Mutating a minibinder against a TraR/DksA family regulator

This site on a gammaproteobacterial TraR/DksA family transcriptional regulator posed a problem of mixed chemistry. Its largely helical surface set isoleucines, valines and tyrosines among glutamates, arginines and lysines, so a partner had to cover nonpolar patches while accommodating the charges beside them.

The target sequence: MKQYDEVRSHLIEMLEELDERLSKITADVKHENVELEKDWDELAVQSENNEVIDYIGNATRMERDRVKEAISRIDKGEYGICELCGEPIKEERLKAVPYSSMCVKCASQAGC

The starting design, a 76-residue minibinder: SDLVALFQEILEETPDSLEAARELAERIDDPKMRRLFERFLRRISEYFEESGLPPSGWSATIIEVAIEAVARRAAQ

Modelled complex:
Amino acid sequence: MKQYDEVRSHLIEMLEELDERLSKITADVKHENVELEKDWDELAVQSENNEVIDYIGNATRMERDRVKEAISRIDKGEYGICELCGEPIKEERLKAVPYSSMCVKCASQAGC
Amino acid sequence: SDLVALFQEILEETPDSLEAARELAERIDDPKMRRLFERFLRRISEYFEESGLPPSGWSATIIEVAIEAVARRAAQ
């Protein structure tokens, strides 16, 4: 057992929540596609809303993939180690972003 | 990006992603980008409330995607 069993359980709960969120987002996207049209002001607001929902969906899919990978890394004994530089990931970072695969330095550079 | 790097630094001291994002917004120098980012955060919050999604939906990943989307839009 061990060091990361509670984290693993938390990641599984996150995965379930992300799947539920994706189902809701998918339904909302389909609904918006049916309600097209109208005046210019409503079109501008509706277009911005659709964009936000799309970004949330993209982020949710990315987060789900990251959570799945984090679970895999726990099972392989690789969790908590930066995948780029090999340094330990700070505990504070793992508490804030449990699915982190990179330390802050590497994550900041990869964000470009 | 520079904003993603700054967000990651803030997150180490403020481990709640939404609080870290609000602190990031205060540090955005470009007023257009700051207003877009703040509006994007508000619209995400409104969507969570309207959809019944829990506040735990605020994650570092959603903030990072928001930063990139706002930066691209501000460049236009």

Every structure and every effect described here was computed, not measured. Each trial mutated the running best binder, which at first was the starting design.

Trial 1. The p.Ala5Ser, p.Ile44Thr and p.Ile62Trp variant was predicted to bind the target far worse. Binder Ala5 had rested on target Ser108, Ile44 on target Ile56, and Ile62 on target Ile56 and Ala59. The variant could not be placed reliably, leaving no new contacts to inspect. A polar threonine and a bulky tryptophan may have disrupted the same nonpolar patch, but their effects could not be separated.

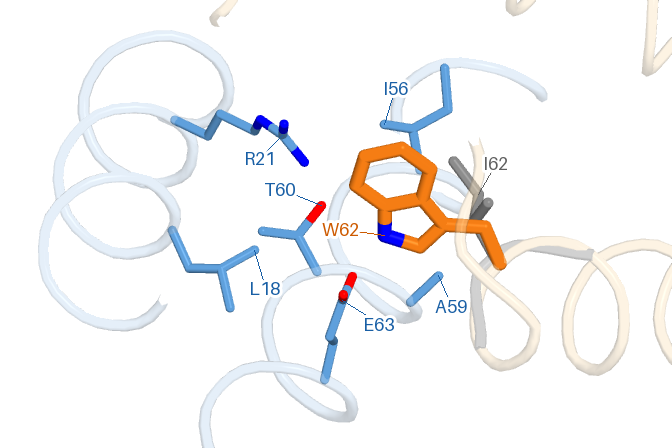
The p.Ile62Trp site, with the old side chain in gray, the new one in orange, and target residues including Ile56, Ala59 and Thr60 in blue. In every panel, a dashed line is a polar contact in that particular model; only those that persist from model to model count as bonds in the text.

Trial 2. Once p.Gln8Trp, p.Leu53Glu and p.Ala60Lys were introduced, the predicted interaction weakened sharply. Binder Gln8 had hydrogen-bonded to target Arg93, the loop residue Leu53 had lain against target Arg21 and Lys24, and Ala60 had met target Val97. No dependable arrangement emerged for the variant. Two nonpolar contact residues had become charged, which plausibly made them more costly to bury.

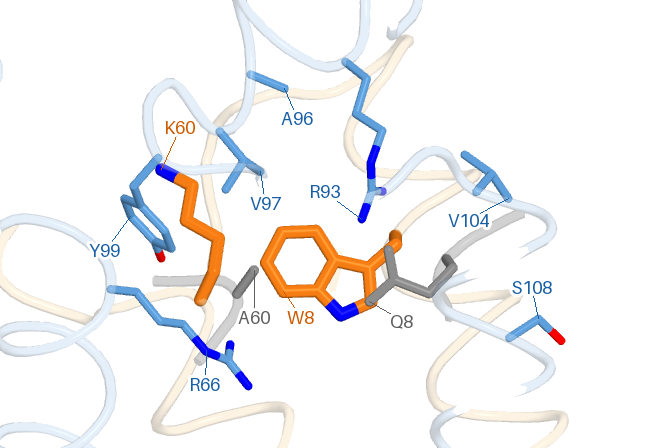
The p.Gln8Trp and p.Ala60Lys sites with target Arg93, Val97, Tyr99 and Val104.

Trial 3. The predicted affinity of the p.Ile44Gln, p.Gly57Ala and p.Ala69Gly variant came out far behind the running best. Binder Ile44 had covered target Ile56, Gly57 had grazed target Arg21, and Ala69 had sat against target Tyr55. The new binding geometry was uncertain. Glutamine may have suited the nonpolar contact poorly, while glycine at 69 removed a methyl group and could have loosened helix 4.

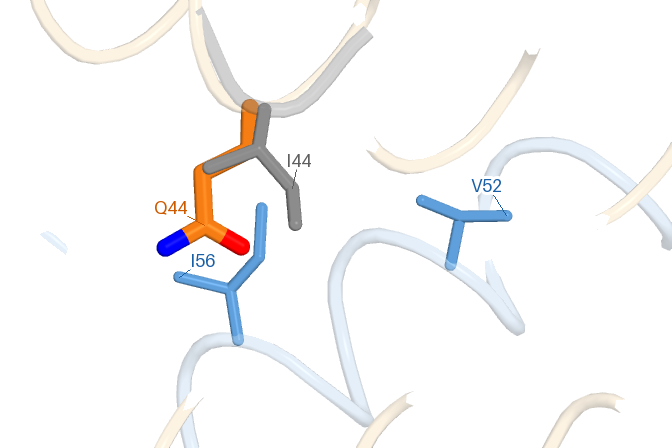
The p.Ile44Gln mutation beside target Val52 and Ile56.

Trial 4. On its own, p.Ile62His left the design a far weaker binder in the prediction. The isoleucine, in binder helix 4, had fitted against target Ile56 and Ala59, whereas the histidine variant had no trustworthy placement. The likely inference was that a polar ring was a poor substitute for an aliphatic side chain against those two residues.

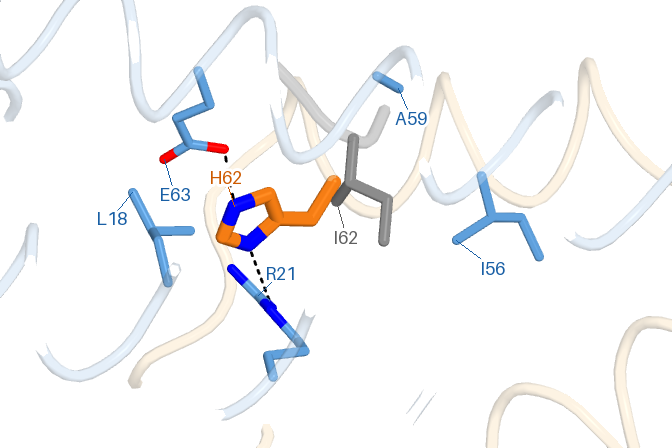
The p.Ile62His mutation with target Arg21, Ile56, Ala59 and Glu63.

Trial 5. Judged against the running best, p.Ile44Met, p.Glu50Arg and p.Gly57Ala conferred improved predicted binding, and all three were carried forward. In binder helix 3, Met44 reached target Val52 as well as Ile56, and Arg50 brushed target Ile53, where the glutamate had had no steady partner. Binder Ala57 firmed up the loop's glancing contact with target Arg21. Elsewhere, binder Phe48 gained packing on target Ile56, while binder Ser51 and Leu53 lost theirs on target Lys24. Broader nonpolar coverage probably helped, though no single mutation could be credited.

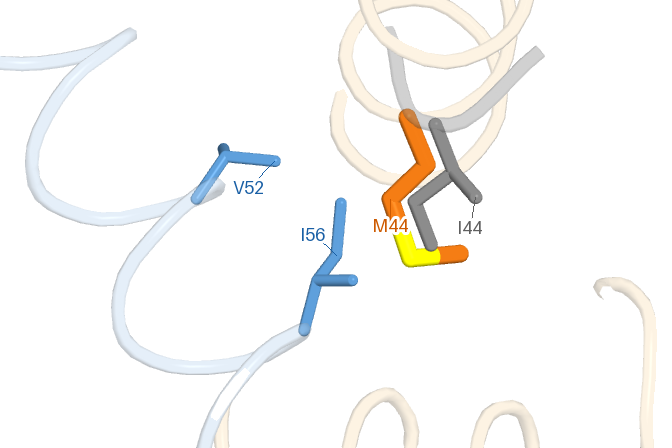
The p.Ile44Met mutation beside target Val52 and Ile56.

Trial 6. The pair p.Ile62Gly and p.Arg73Leu gave a far worse predicted binder, with no reliable position on the target. Binder Ile62 had contacted target Ala59, and binder Arg73 had formed a salt bridge with target Glu51. Helix 4 thus gave up both a packing side chain and a complementary charge, and either loss could have mattered.

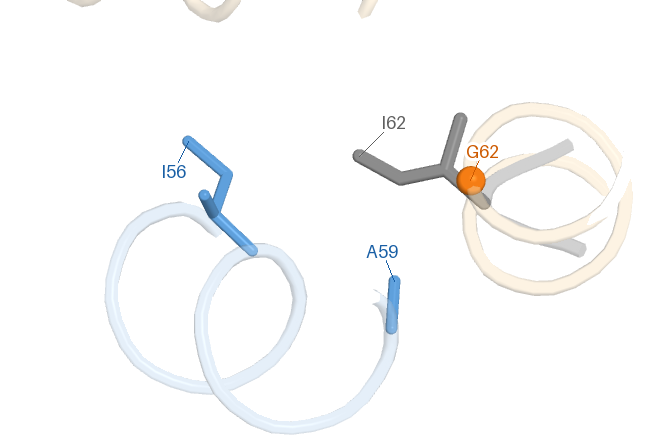
The p.Ile62Gly site with target Ile56 and Ala59.

Trial 7. The p.Ala60Lys variant was predicted to bind the target much worse. The small alanine had nestled against target Val97, whereas the lysine brought its positive charge near target Arg93. Binder Gln8 lost its hydrogen bond to that arginine, Glu12 its packing on target Val104, and Ser51 its hydrogen bond to target Asp28. Charge repulsion was a reasonable explanation, and it may also have contributed in trial 2.

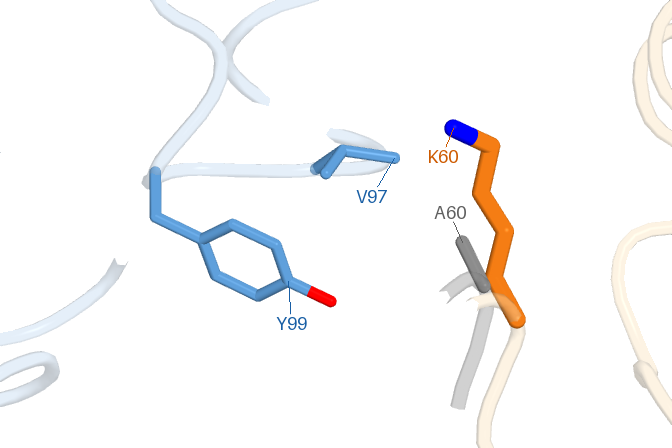
The p.Ala60Lys mutation with target Val97 and Tyr99.

Trial 8. Once p.Leu11Met, p.Arg39Ala and p.Arg50Lys were introduced, the predicted interaction persisted at about the same strength, and the mutations were not kept. Binder Met11, like the leucine, only skimmed target Ala96 and Val97. Binder Ala39 grazed target Asp39 in place of a salt bridge to target Glu48, while Lys50 left target Ile53 to meet target Val34 and hydrogen-bond to the Glu35 backbone. Neighboring binder residues picked up target Leu36, Asp39 and Leu43, but further contacts with target Glu48, Val52 and Val104 disappeared. Gains and losses apparently cancelled.

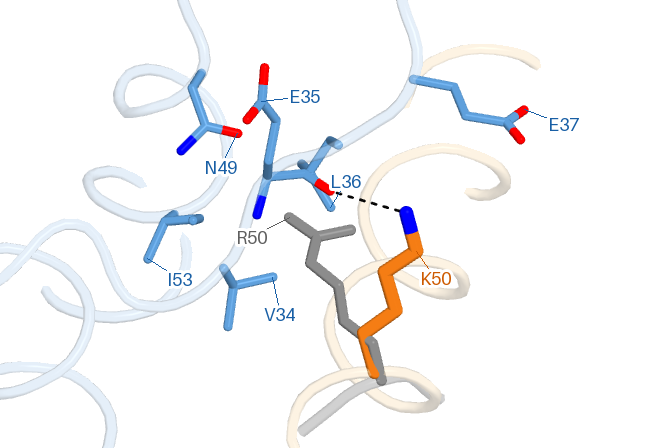
The p.Arg50Lys mutation with target Val34, Glu35, Leu36 and Ile53.

Trial 9. The computed affinity of p.Ile62His, now made in the trial 5 design, came out far behind the running best. This time the contacts could be read: histidine retained the isoleucine's contact with target Ala59, touched target Ile56 and hydrogen-bonded to target Thr60. However, binder Met44, Ser51 and Ala57 lost their respective contacts with target Val52, Asp28 and Arg21. Accommodating the ring seemed to cost the surrounding interface more than the hydrogen bond returned.

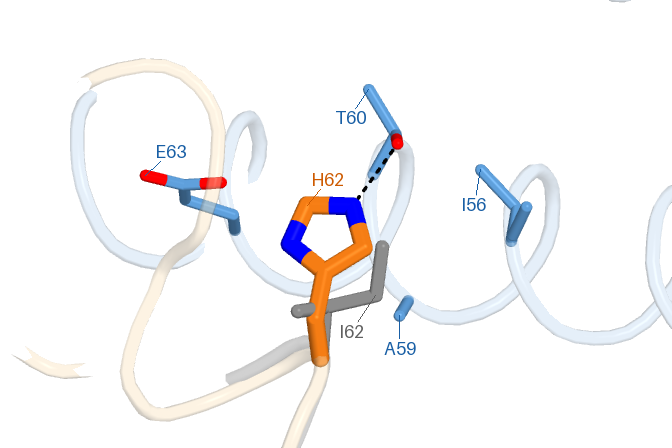
The p.Ile62His mutation with target Ile56, Ala59, Thr60 and Glu63.

Trial 10. Together, p.Gln8Val and p.Arg43Leu left the design a stronger predicted binder, and it became the running best. In helix 1, binder position 8 exchanged a hydrogen bond to target Arg93 for packing against target Val104. Binder Leu43 gave up the arginine's salt bridge with target Glu48 but lay against that residue and target Val52. Nonpolar packing may have been worth more than these polar links, although neither mutation was tested alone.

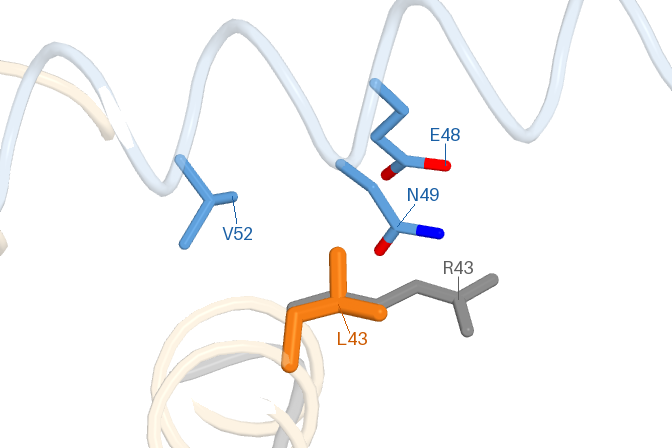
The p.Arg43Leu mutation with target Glu48, Asn49 and Val52.

Trial 11. Judged against the running best, p.Phe40Ile, p.Phe48Leu and p.Ala69Ile conferred greatly diminished predicted binding. Binder Phe40 had spanned target Val52 and Tyr55, Phe48 had met target Ile56, and Ala69 had abutted target Tyr55. No credible complex was obtained. Removing two aromatic rings while enlarging the alanine may have spoiled the fit to this target helix, or the binder's own packing.

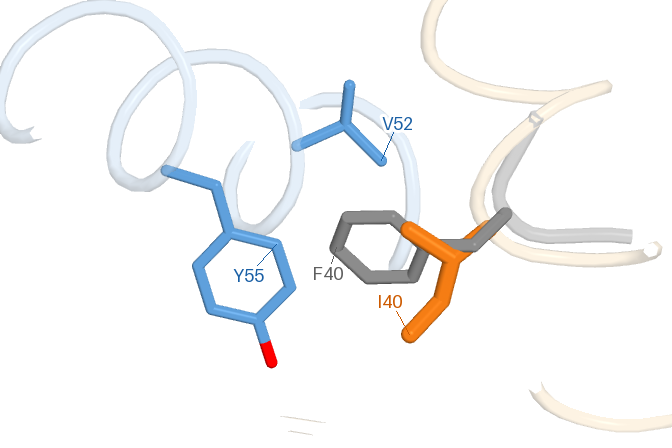
The p.Phe40Ile mutation beside target Val52 and Tyr55.

Trial 12. The pair p.Pro15Val and p.Phe40Val produced a far worse predicted binder, whose placement was unresolved. Binder Pro15, in the loop after helix 1, had rested on target Ala96. As in trial 11, a beta-branched residue replaced the ring facing target Val52 and Tyr55. That suggested the ring mattered, but losing the proline's restraint on the loop could also have been responsible.

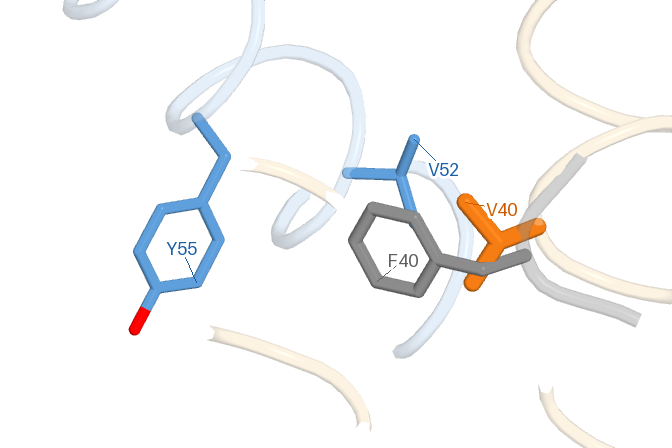
The p.Phe40Val mutation beside target Val52 and Tyr55.

Trial 13. The p.Leu43Tyr variant was predicted to bind the target far worse. Tyrosine preserved the leucine's packing against target Glu48 and Val52 and even added a hydrogen bond to that glutamate. The contacts therefore did not explain the loss.

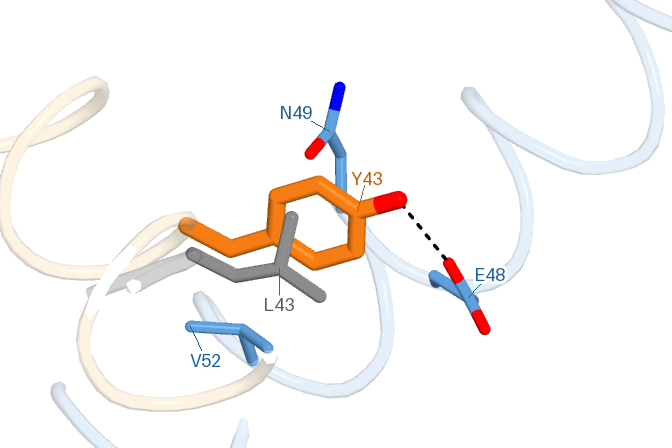
The p.Leu43Tyr mutation with target Glu48, Asn49 and Val52.

Trial 14. Once p.Leu53Phe was introduced, the modelled interaction strengthened, and the mutation was retained. In the running best, this loop leucine had packed only against target Arg21, whereas phenylalanine also reached target Lys24 and Ile25. Arginine and lysine carry long hydrocarbon stems beneath their charges, and the larger ring probably profited from covering those stems together with the isoleucine.

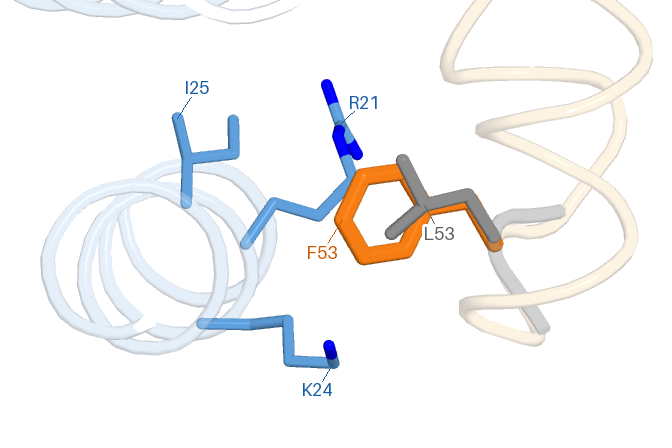
The p.Leu53Phe mutation with target Arg21, Lys24 and Ile25.

Trial 15. The predicted affinity of the p.Val8Asn, p.Glu12Leu and p.Phe40His variant came out ahead, making it the running best. Binder Asn8 only grazed target Arg93 and Val104, where valine had packed against the latter. Binder Leu12 surrendered a salt bridge to target Lys90, kept target Val104 and added packing on target Glu92 and Arg93. Binder His40 still presented a ring to target Val52 and Tyr55, now with hydrogen bonds to target Glu48 and Tyr55. Binder Ala66 also gained target Tyr55, and Arg73 gained target Glu48. Either the leucine or the histidine could plausibly have driven the gain.

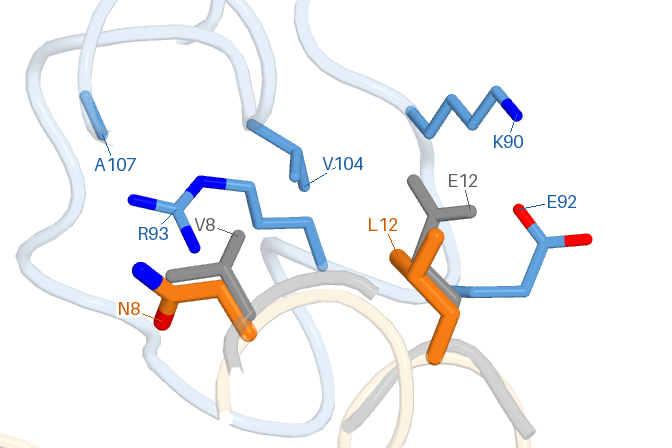
The p.Glu12Leu and p.Val8Asn sites with target Lys90, Glu92, Arg93 and Val104.

Trial 16. Together, p.Leu43Lys and p.Ile62Val left the design about an equally good predicted binder, and neither was adopted. Binder Lys43 kept the leucine's packing on target Glu48 and Val52, adding a salt bridge to the former and a hydrogen bond to target Asn49. Binder Val62 met target Ala59 as isoleucine had. Both replacements seemed to preserve the necessary aliphatic surface, though opposing effects could have been hidden.

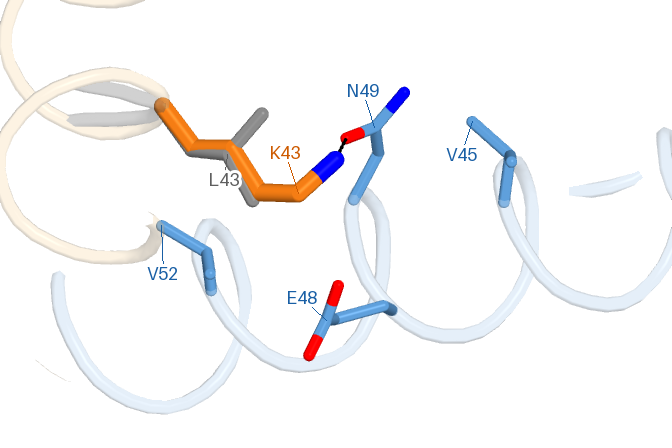
The p.Leu43Lys mutation with target Val45, Glu48, Asn49 and Val52.

Trial 17. Judged against the running best, p.Thr61Asn conferred much diminished predicted binding. In binder helix 4, threonine had packed against target Ala59, Met62 and Glu63 and hydrogen-bonded to target Arg66 and Tyr99. Asparagine kept several links and bonded to the backbone of target Ala59, but lost the packing on target Ala59 and Met62 and the side-chain hydrogen bond to target Tyr99. Binder Glu64 also lost its salt bridge to target Arg66. Threonine's compact pairing of methyl and hydroxyl apparently suited this partly polar spot.

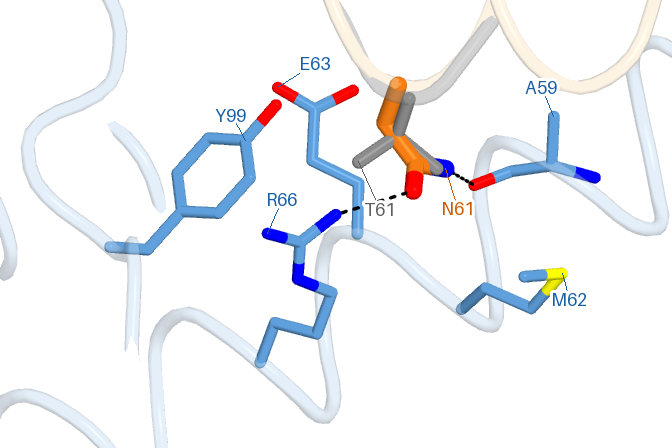
The p.Thr61Asn mutation with target Ala59, Met62, Glu63, Arg66 and Tyr99.

Trial 18. The pair p.Asn8His and p.Ser51Arg brought essentially no change in predicted binding, so the running best stood. Both original side chains had made only marginal contact. Binder His8 hydrogen-bonded to target Arg93 and lay against target Val104, while binder Arg51 formed a salt bridge with target Asp28. The new polar links may merely have repaid the cost of displacing water.

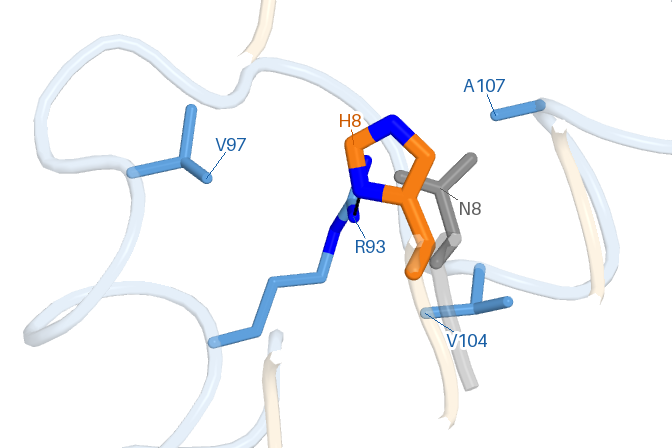
The p.Asn8His mutation with target Arg93, Val97, Val104 and Ala107.

The best design overall was that of trial 15, predicted to bind far better than the start and modelled with a confident interface. Relative to the starting design it carried p.Gln8Asn, p.Glu12Leu, p.Phe40His, p.Arg43Leu, p.Ile44Met, p.Glu50Arg, p.Leu53Phe and p.Gly57Ala.

Its sequence: SDLVALFNEILLETPDSLEAARELAERIDDPKMRRLFERHLRLMSEYFERSGFPPSAWSATIIEVAIEAVARRAAQ

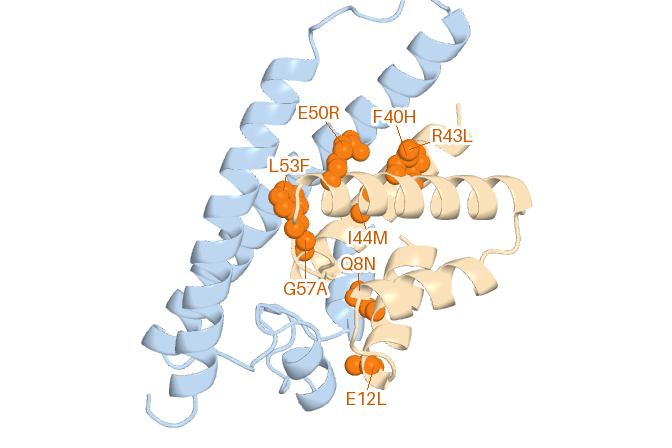
The whole final complex, with the target in pale blue, the binder in pale orange, and side chains that differ from the start as orange spheres.

The predictions favored a binder whose helices 3 and 4 closely covered target Val52, Tyr55, Ile56 and Ala59. On the binder, that meant a ring at 40, with histidine also offering hydrogen bonds, nonpolar methionine at 44, and isoleucine or valine at 62. Binder position 43 accepted leucine or, in a paired change, lysine. Threonine was preferred to asparagine at 61, where it linked to target Arg66 and Tyr99. Binder Tyr47 and Val65 also made broad contacts but were never varied.

Toward the edges, the predictions favored phenylalanine at binder position 53 over target Arg21, Lys24 and Ile25, and small alanine at 60 against target Val97. Binder Leu12 and Ala57 belonged to improved combinations, while position 8 tolerated several side chains. The clearest things to avoid in the binder were lysine at 60, asparagine at 61, histidine at 62 and tyrosine at 43. Beta-branched residues at 40, polar ones at 44, and glycine or tryptophan at 62 were suspect, though seen only alongside other mutations. Overall, predicted binding tended to improve with added packing that fitted the existing interface, and an extra hydrogen bond or salt bridge was no assurance of a gain.